Side-chain replacements in a nanobody against threonine dehydratase

The target was threonine dehydratase from Bacillaceae: MEYLLKSKSSAIPCLIEADPGSNLYMIRSADTSGQGFNTKEELIQWVEENWNPEDFEDPEELKQAIRRISAD

The starting nanobody, numbered sequentially rather than by an antibody scheme, was: QVQLAETGGGLVQPGGARTLSCAASESIASFIAIGWYRQAPGKPRELVAEIDSGGTITYGDSLKGRFTISRDNAANTVNLQMNNLAPEDTALYYCNAEVLRGYFELEYWGQGTQVTVSS

Every structure and every effect on binding described here was predicted by computer, not measured.

In the first trial, G102K/L106I was made in the binder's CDR3 loop, and binding was predicted to be better. G102 had only grazed target E48, whereas the longer, positively charged lysine lay against this acidic residue. I106 touched target I44 and S70, as leucine had. Binder W109 gained a hydrogen bond to the backbone of target A71, while binder E107 lost one. Either replacement could have supplied the benefit, and both were carried forward in the parent, the best design so far.

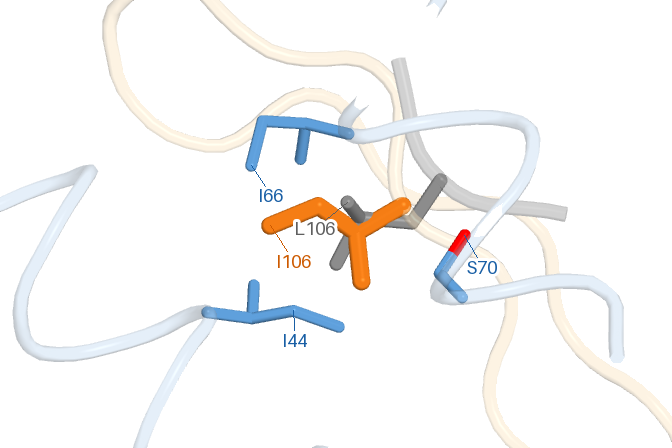
L106I beside target I44, I66 and S70, with the old side chain in gray, the new one in orange and target residues in blue. Only one of the repeated predictions is pictured each time, with dashes for its possible hydrogen bonds; the description keeps to bonds found in a majority of the models.

Next, E98P/K102R probably left the modelled binder holding the target more tightly. Proline gave up the salt bridge from binder E98 to target R67. Arginine stayed against target E48 and added hydrogen bonds to the backbone of target E48 and E49. Its guanidinium group suits the carbonyl oxygens exposed at a helix end, a plausible source of the gain, although proline may also have helped by stiffening the loop. This design became the parent.

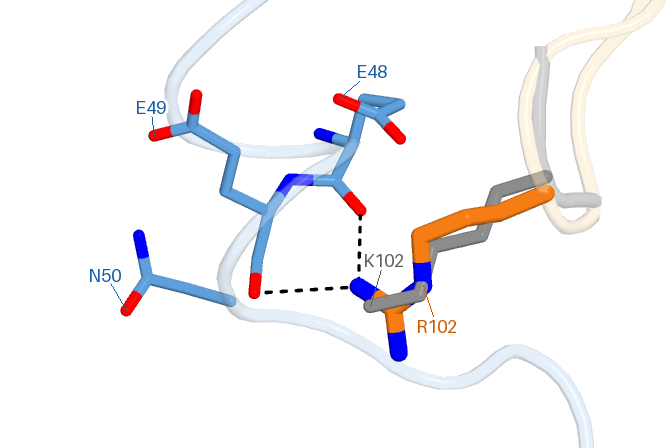
K102R with target E48, E49 and N50.

Y103K/I106L seemed to diminish predicted affinity greatly. In the parent, Y103 had hydrogen-bonded to target N52 and rested against N52 and P53, while binder I106 had touched target I44 and E48. The variant could not be placed reliably on the target, so there were no new contacts to show which replacement did the damage. The parent was kept.

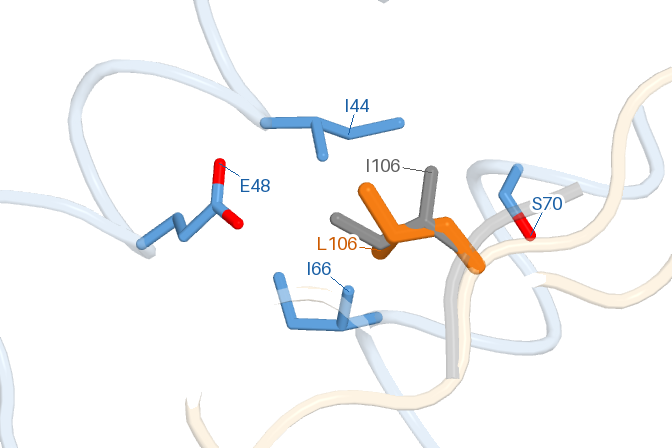
I106L with target I44, E48, I66 and S70.

When I28V/R102G was made, binding was expected to be much poorer. Position 28, in the binder's CDR1, had no consistent contact before or after. Glycine at 102 lost arginine's hydrogen bonds and scarcely reached target E48, and binder R101 and I106 also lost touch with that residue. This suggested that removing the arginine was the main cost, though it was not tested alone. Neither replacement was retained.

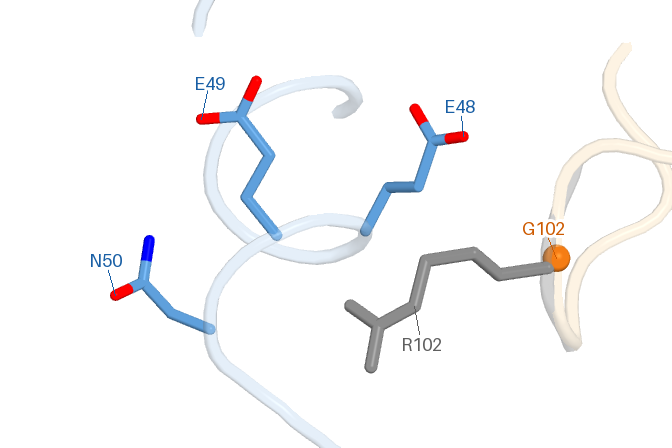
R102G near target E48, E49 and N50.

I106L on its own probably left the binder attached far less tightly in the prediction, and was discarded. Where isoleucine had met target I44 and E48, leucine gave no dependable bound arrangement. The two are isomers, so shape presumably mattered: isoleucine branches closer to the backbone. Yet leucine had been accommodated in the starting design, which suggested that its effect depended on the rest of the loop.

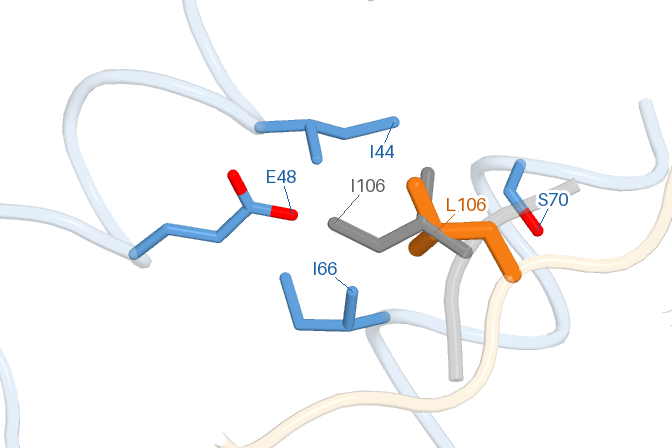
I106L among target I44, E48, I66 and S70.

Y103P appeared to reduce computed affinity sharply, and the parent stood. No trustworthy complex emerged. Proline has neither the aromatic ring nor the hydroxyl that tyrosine had offered to target N52 and P53, and it also restricts the backbone. Lost contacts, a distorted loop or both could have been responsible.

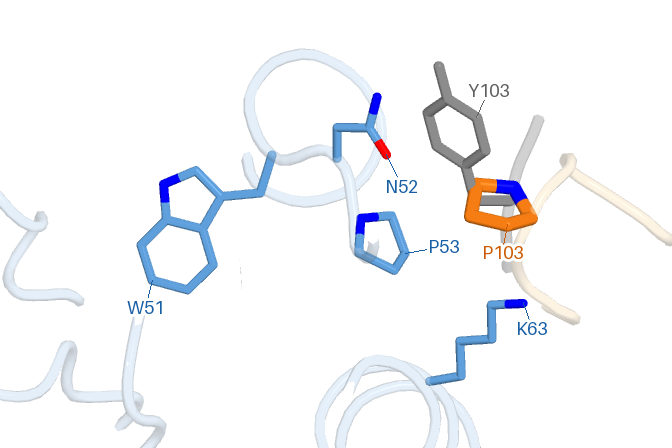
Y103P superimposed on the parent's pose, with target W51, N52, P53 and K63.

With F104Y/I106V, binding was predicted to be much poorer. Tyrosine kept phenylalanine's contacts with target V47, E48, P53, L62, K63 and I66, and added a hydrogen bond to the backbone of target W51. The smaller valine held on to target I44 but traded E48 for S70, and binder R102 lost part of its hold on target E48 and E49. Burying a hydroxyl in a largely hydrophobic pocket may have been costly, as may the loosening around target E48. An extra hydrogen bond was thus no guarantee of improvement, and the pair was dropped.

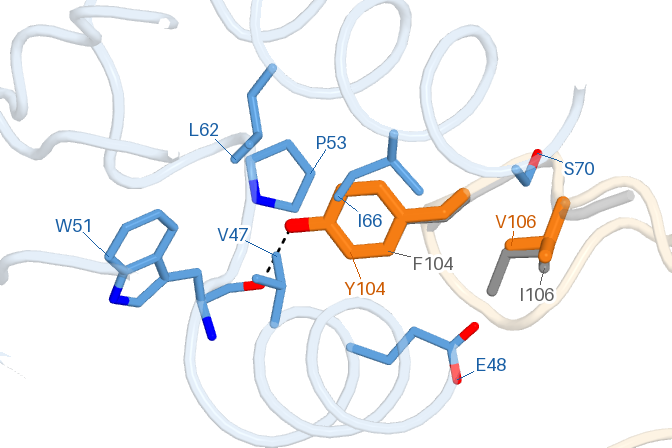
F104Y/I106V with target V47, E48, W51, P53, L62, I66 and S70.

Y103L/I106K probably left the modelled binder with a far weaker grip, and was not kept. Its position on the target was uncertain. Leucine removed the aromatic, hydrogen-bonding side chain beside target N52 and P53, and lysine introduced a charge where isoleucine had met the hydrophobic target I44. Either could have been unfavorable.

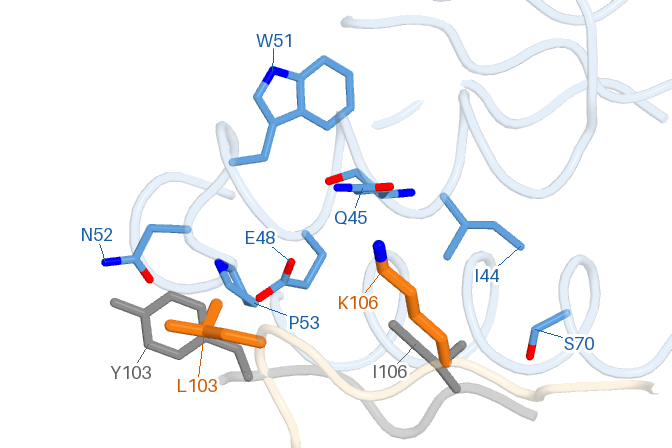
Y103L/I106K overlaid on the parent's pose, with target I44, E48, N52, P53 and S70.

R101N/E105D seemed to lower predicted affinity severely, leaving the parent unchanged. Binder R101 had lain against target E48, and binder E105 against target R67, each a long side chain beside an opposite charge. Asparagine was shorter and neutral, while aspartate kept the charge with less reach. Shortening may have undone these pairings, but the variant's placement was too uncertain to tell.

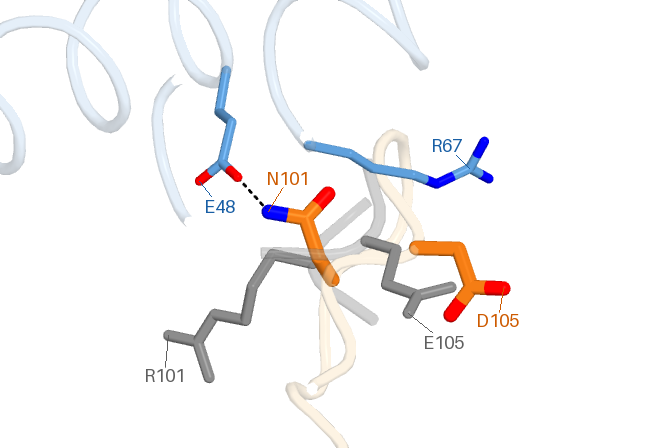
R101N/E105D with target E48 and R67.

When R102Y/E107D was made, computed binding was much poorer, and no convincing complex was found. Tyrosine took away the guanidinium group beside the backbone of target E48 and E49. Aspartate shortened a side chain that had rested on target S70 and A71, bringing its charge nearer the main chain. The two effects could not be separated, and both replacements were set aside.

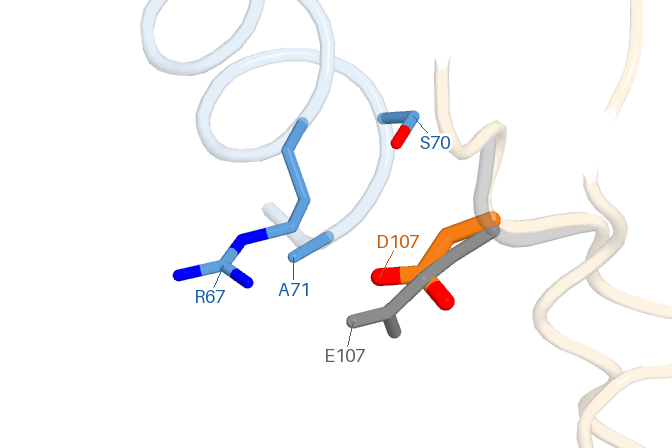
E107D superimposed on the parent's pose, with target R67, S70 and A71.

E107V probably left the binder holding the target more tightly, according to the prediction. Valine preserved the backbone hydrogen bond to target S70 and the contacts with S70 and A71, while binder Q1 lost contact with target Q45. The contacts therefore did not explain the gain. Glutamate had formed no salt bridge in this parent, so a compact, uncharged side chain may have covered the same surface at a lower cost in shedding water. E107V joined the parent.

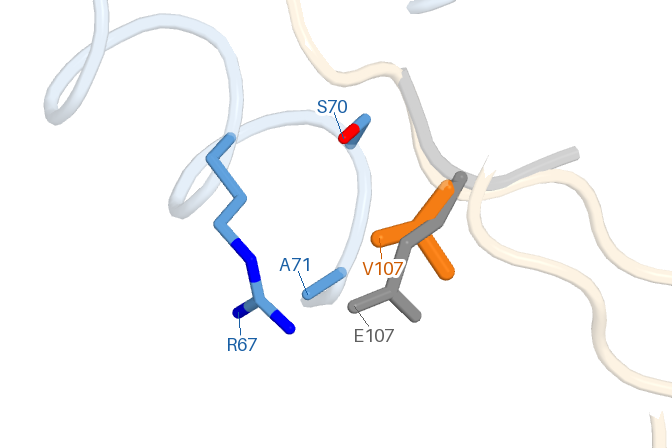
E107V beside target R67, S70 and A71.

R102H/Y103H seemed to diminish modelled affinity, and was not adopted. H102 hydrogen-bonded to target E48, in place of arginine's bond to that residue's backbone. H103 still lay against target P53 but lost both the contact and the hydrogen bond with target N52. The smaller side chains apparently reproduced only part of what arginine and tyrosine had done.

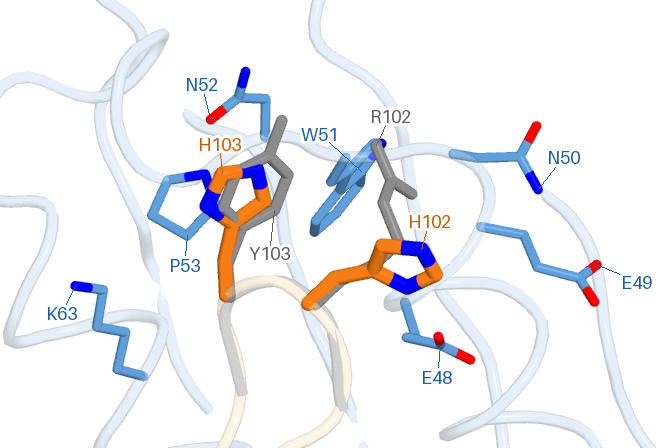
R102H/Y103H with target E48, E49, N50, W51, N52, P53 and K63.

With F104L, binding was expected to be far poorer, so phenylalanine stayed. Its ring had occupied the pocket lined by target V47, E48, P53, L62, K63 and I66, whereas the leucine variant had no reliable position on the target. Since leucine is also hydrophobic, this single replacement suggested that the pocket needed the size or flatness of the ring as well.

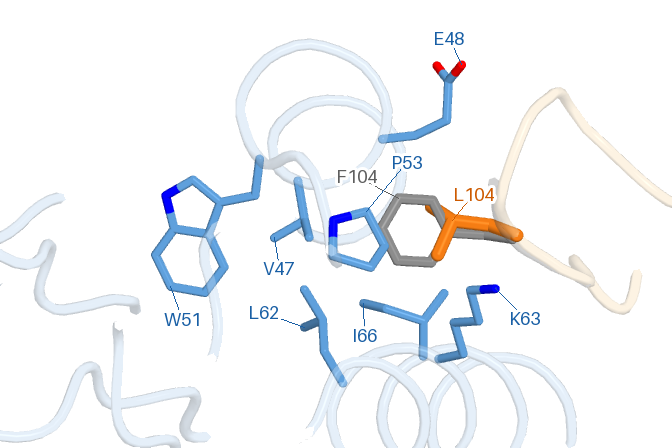
F104L overlaid on the parent's pose, among target V47, E48, W51, P53, L62, K63 and I66.

F104H/E105L probably left the binder much more loosely attached in the prediction, with no well-defined complex. Histidine offered the hydrophobic pocket a smaller, more polar ring, and leucine could not form the salt bridge that binder E105 had made with target R67. Both were plausible losses, and neither replacement was carried forward.

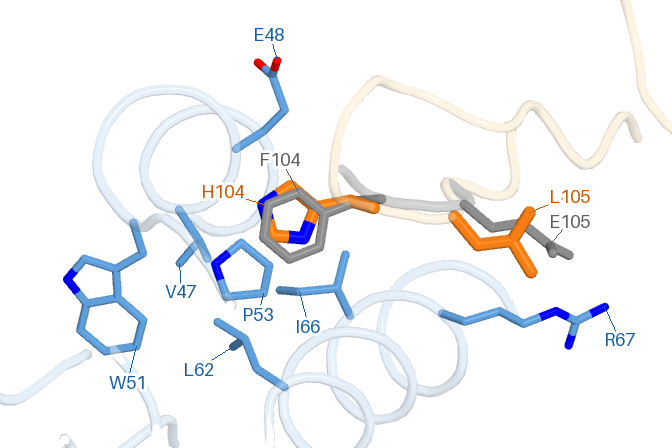
F104H/E105L superimposed on the parent's pose, with target V47, P53, L62, I66 and R67.

R102K/Y103K appeared to reduce predicted affinity, and the parent was retained. K102 kept the positive charge but lost the hydrogen bond to the backbone of target E48, which it now only brushed. Binder I106 also lost contact with target E48. K103 still hydrogen-bonded to target N52 and touched P53, and it gained a salt bridge with target E54, but it no longer nestled against N52. The new charge pair evidently did not make up for the losses.

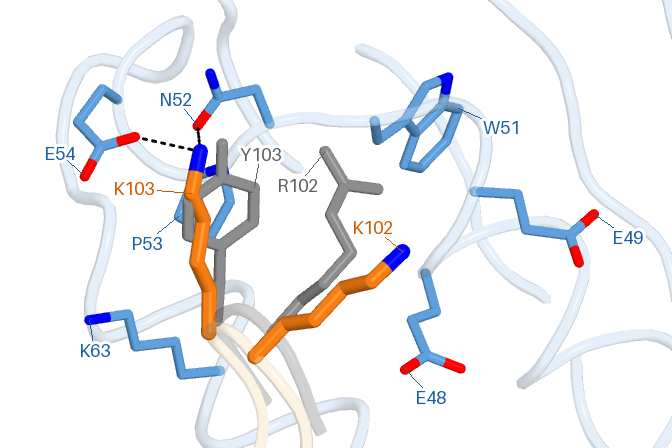
R102K/Y103K with target E48, E49, N52, P53 and E54.

When I106T was made, binding was predicted to be poorer, and isoleucine was kept. Threonine formed a hydrogen bond with target E48 but gave up isoleucine's packing against target I44 and E48. It branches at the same atom as isoleucine but is smaller and polar, so branching alone seemed insufficient without hydrophobic bulk.

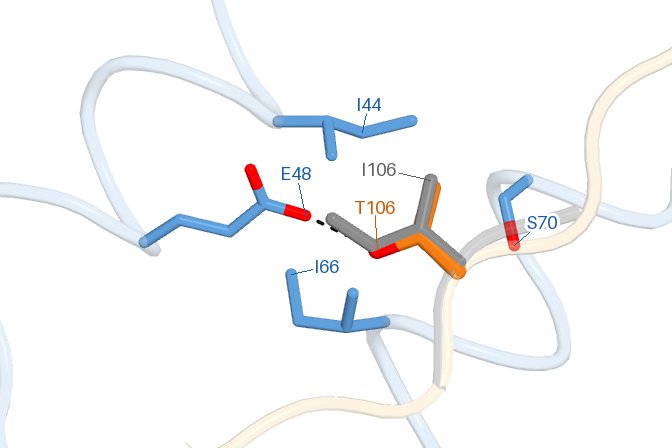
I106T with target I44, E48, I66 and S70.

The best design overall came from the E107V trial. It carried E98P/G102R/L106I/E107V, had a confidently modelled interface and was predicted to bind far better than the starting nanobody.

Its sequence was: QVQLAETGGGLVQPGGARTLSCAASESIASFIAIGWYRQAPGKPRELVAEIDSGGTITYGDSLKGRFTISRDNAANTVNLQMNNLAPEDTALYYCNAPVLRRYFEIVYWGQGTQVTVSS

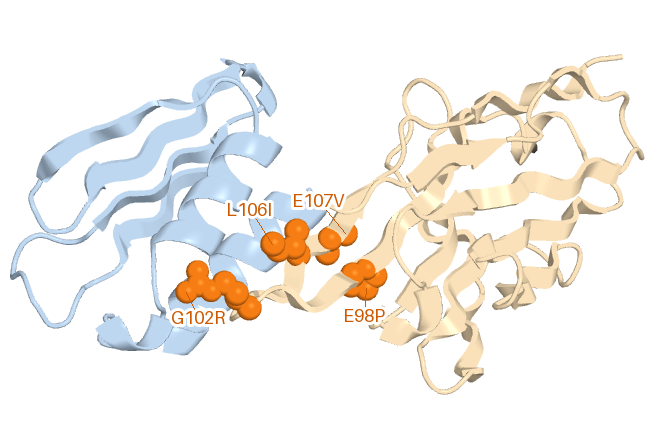
The whole final complex, with the target in pale blue, the binder in pale orange and the side chains from E98P/G102R/L106I/E107V as orange spheres.

Taken together, the predictions favored an interface carried by the binder's CDR3. At its center, they preferred phenylalanine at 104 for the pocket around target V47, P53, L62 and I66, and isoleucine at 106 against target I44 and E48. On one side, they favored arginine at 102 bonding to the backbone of target E48, and tyrosine at 103 against target N52 and P53. On the other, they favored valine over glutamate at 107, beside target S70 and A71, whose backbone also bonded to binder framework residues W109 and R45. Glutamate at 105 paired with target R67, although this position, like 98, 101 and 102, was never changed alone.

The predictions argued most directly against leucine at 104, proline at 103, and leucine or threonine at 106. Paired replacements also cautioned against more polar rings at 104, shorter side chains at 101 and 105, and giving up arginine at 102. In general, they favored preserving close hydrophobic fit and the contacts around target E48 over adding a hydrogen bond or salt bridge at their expense.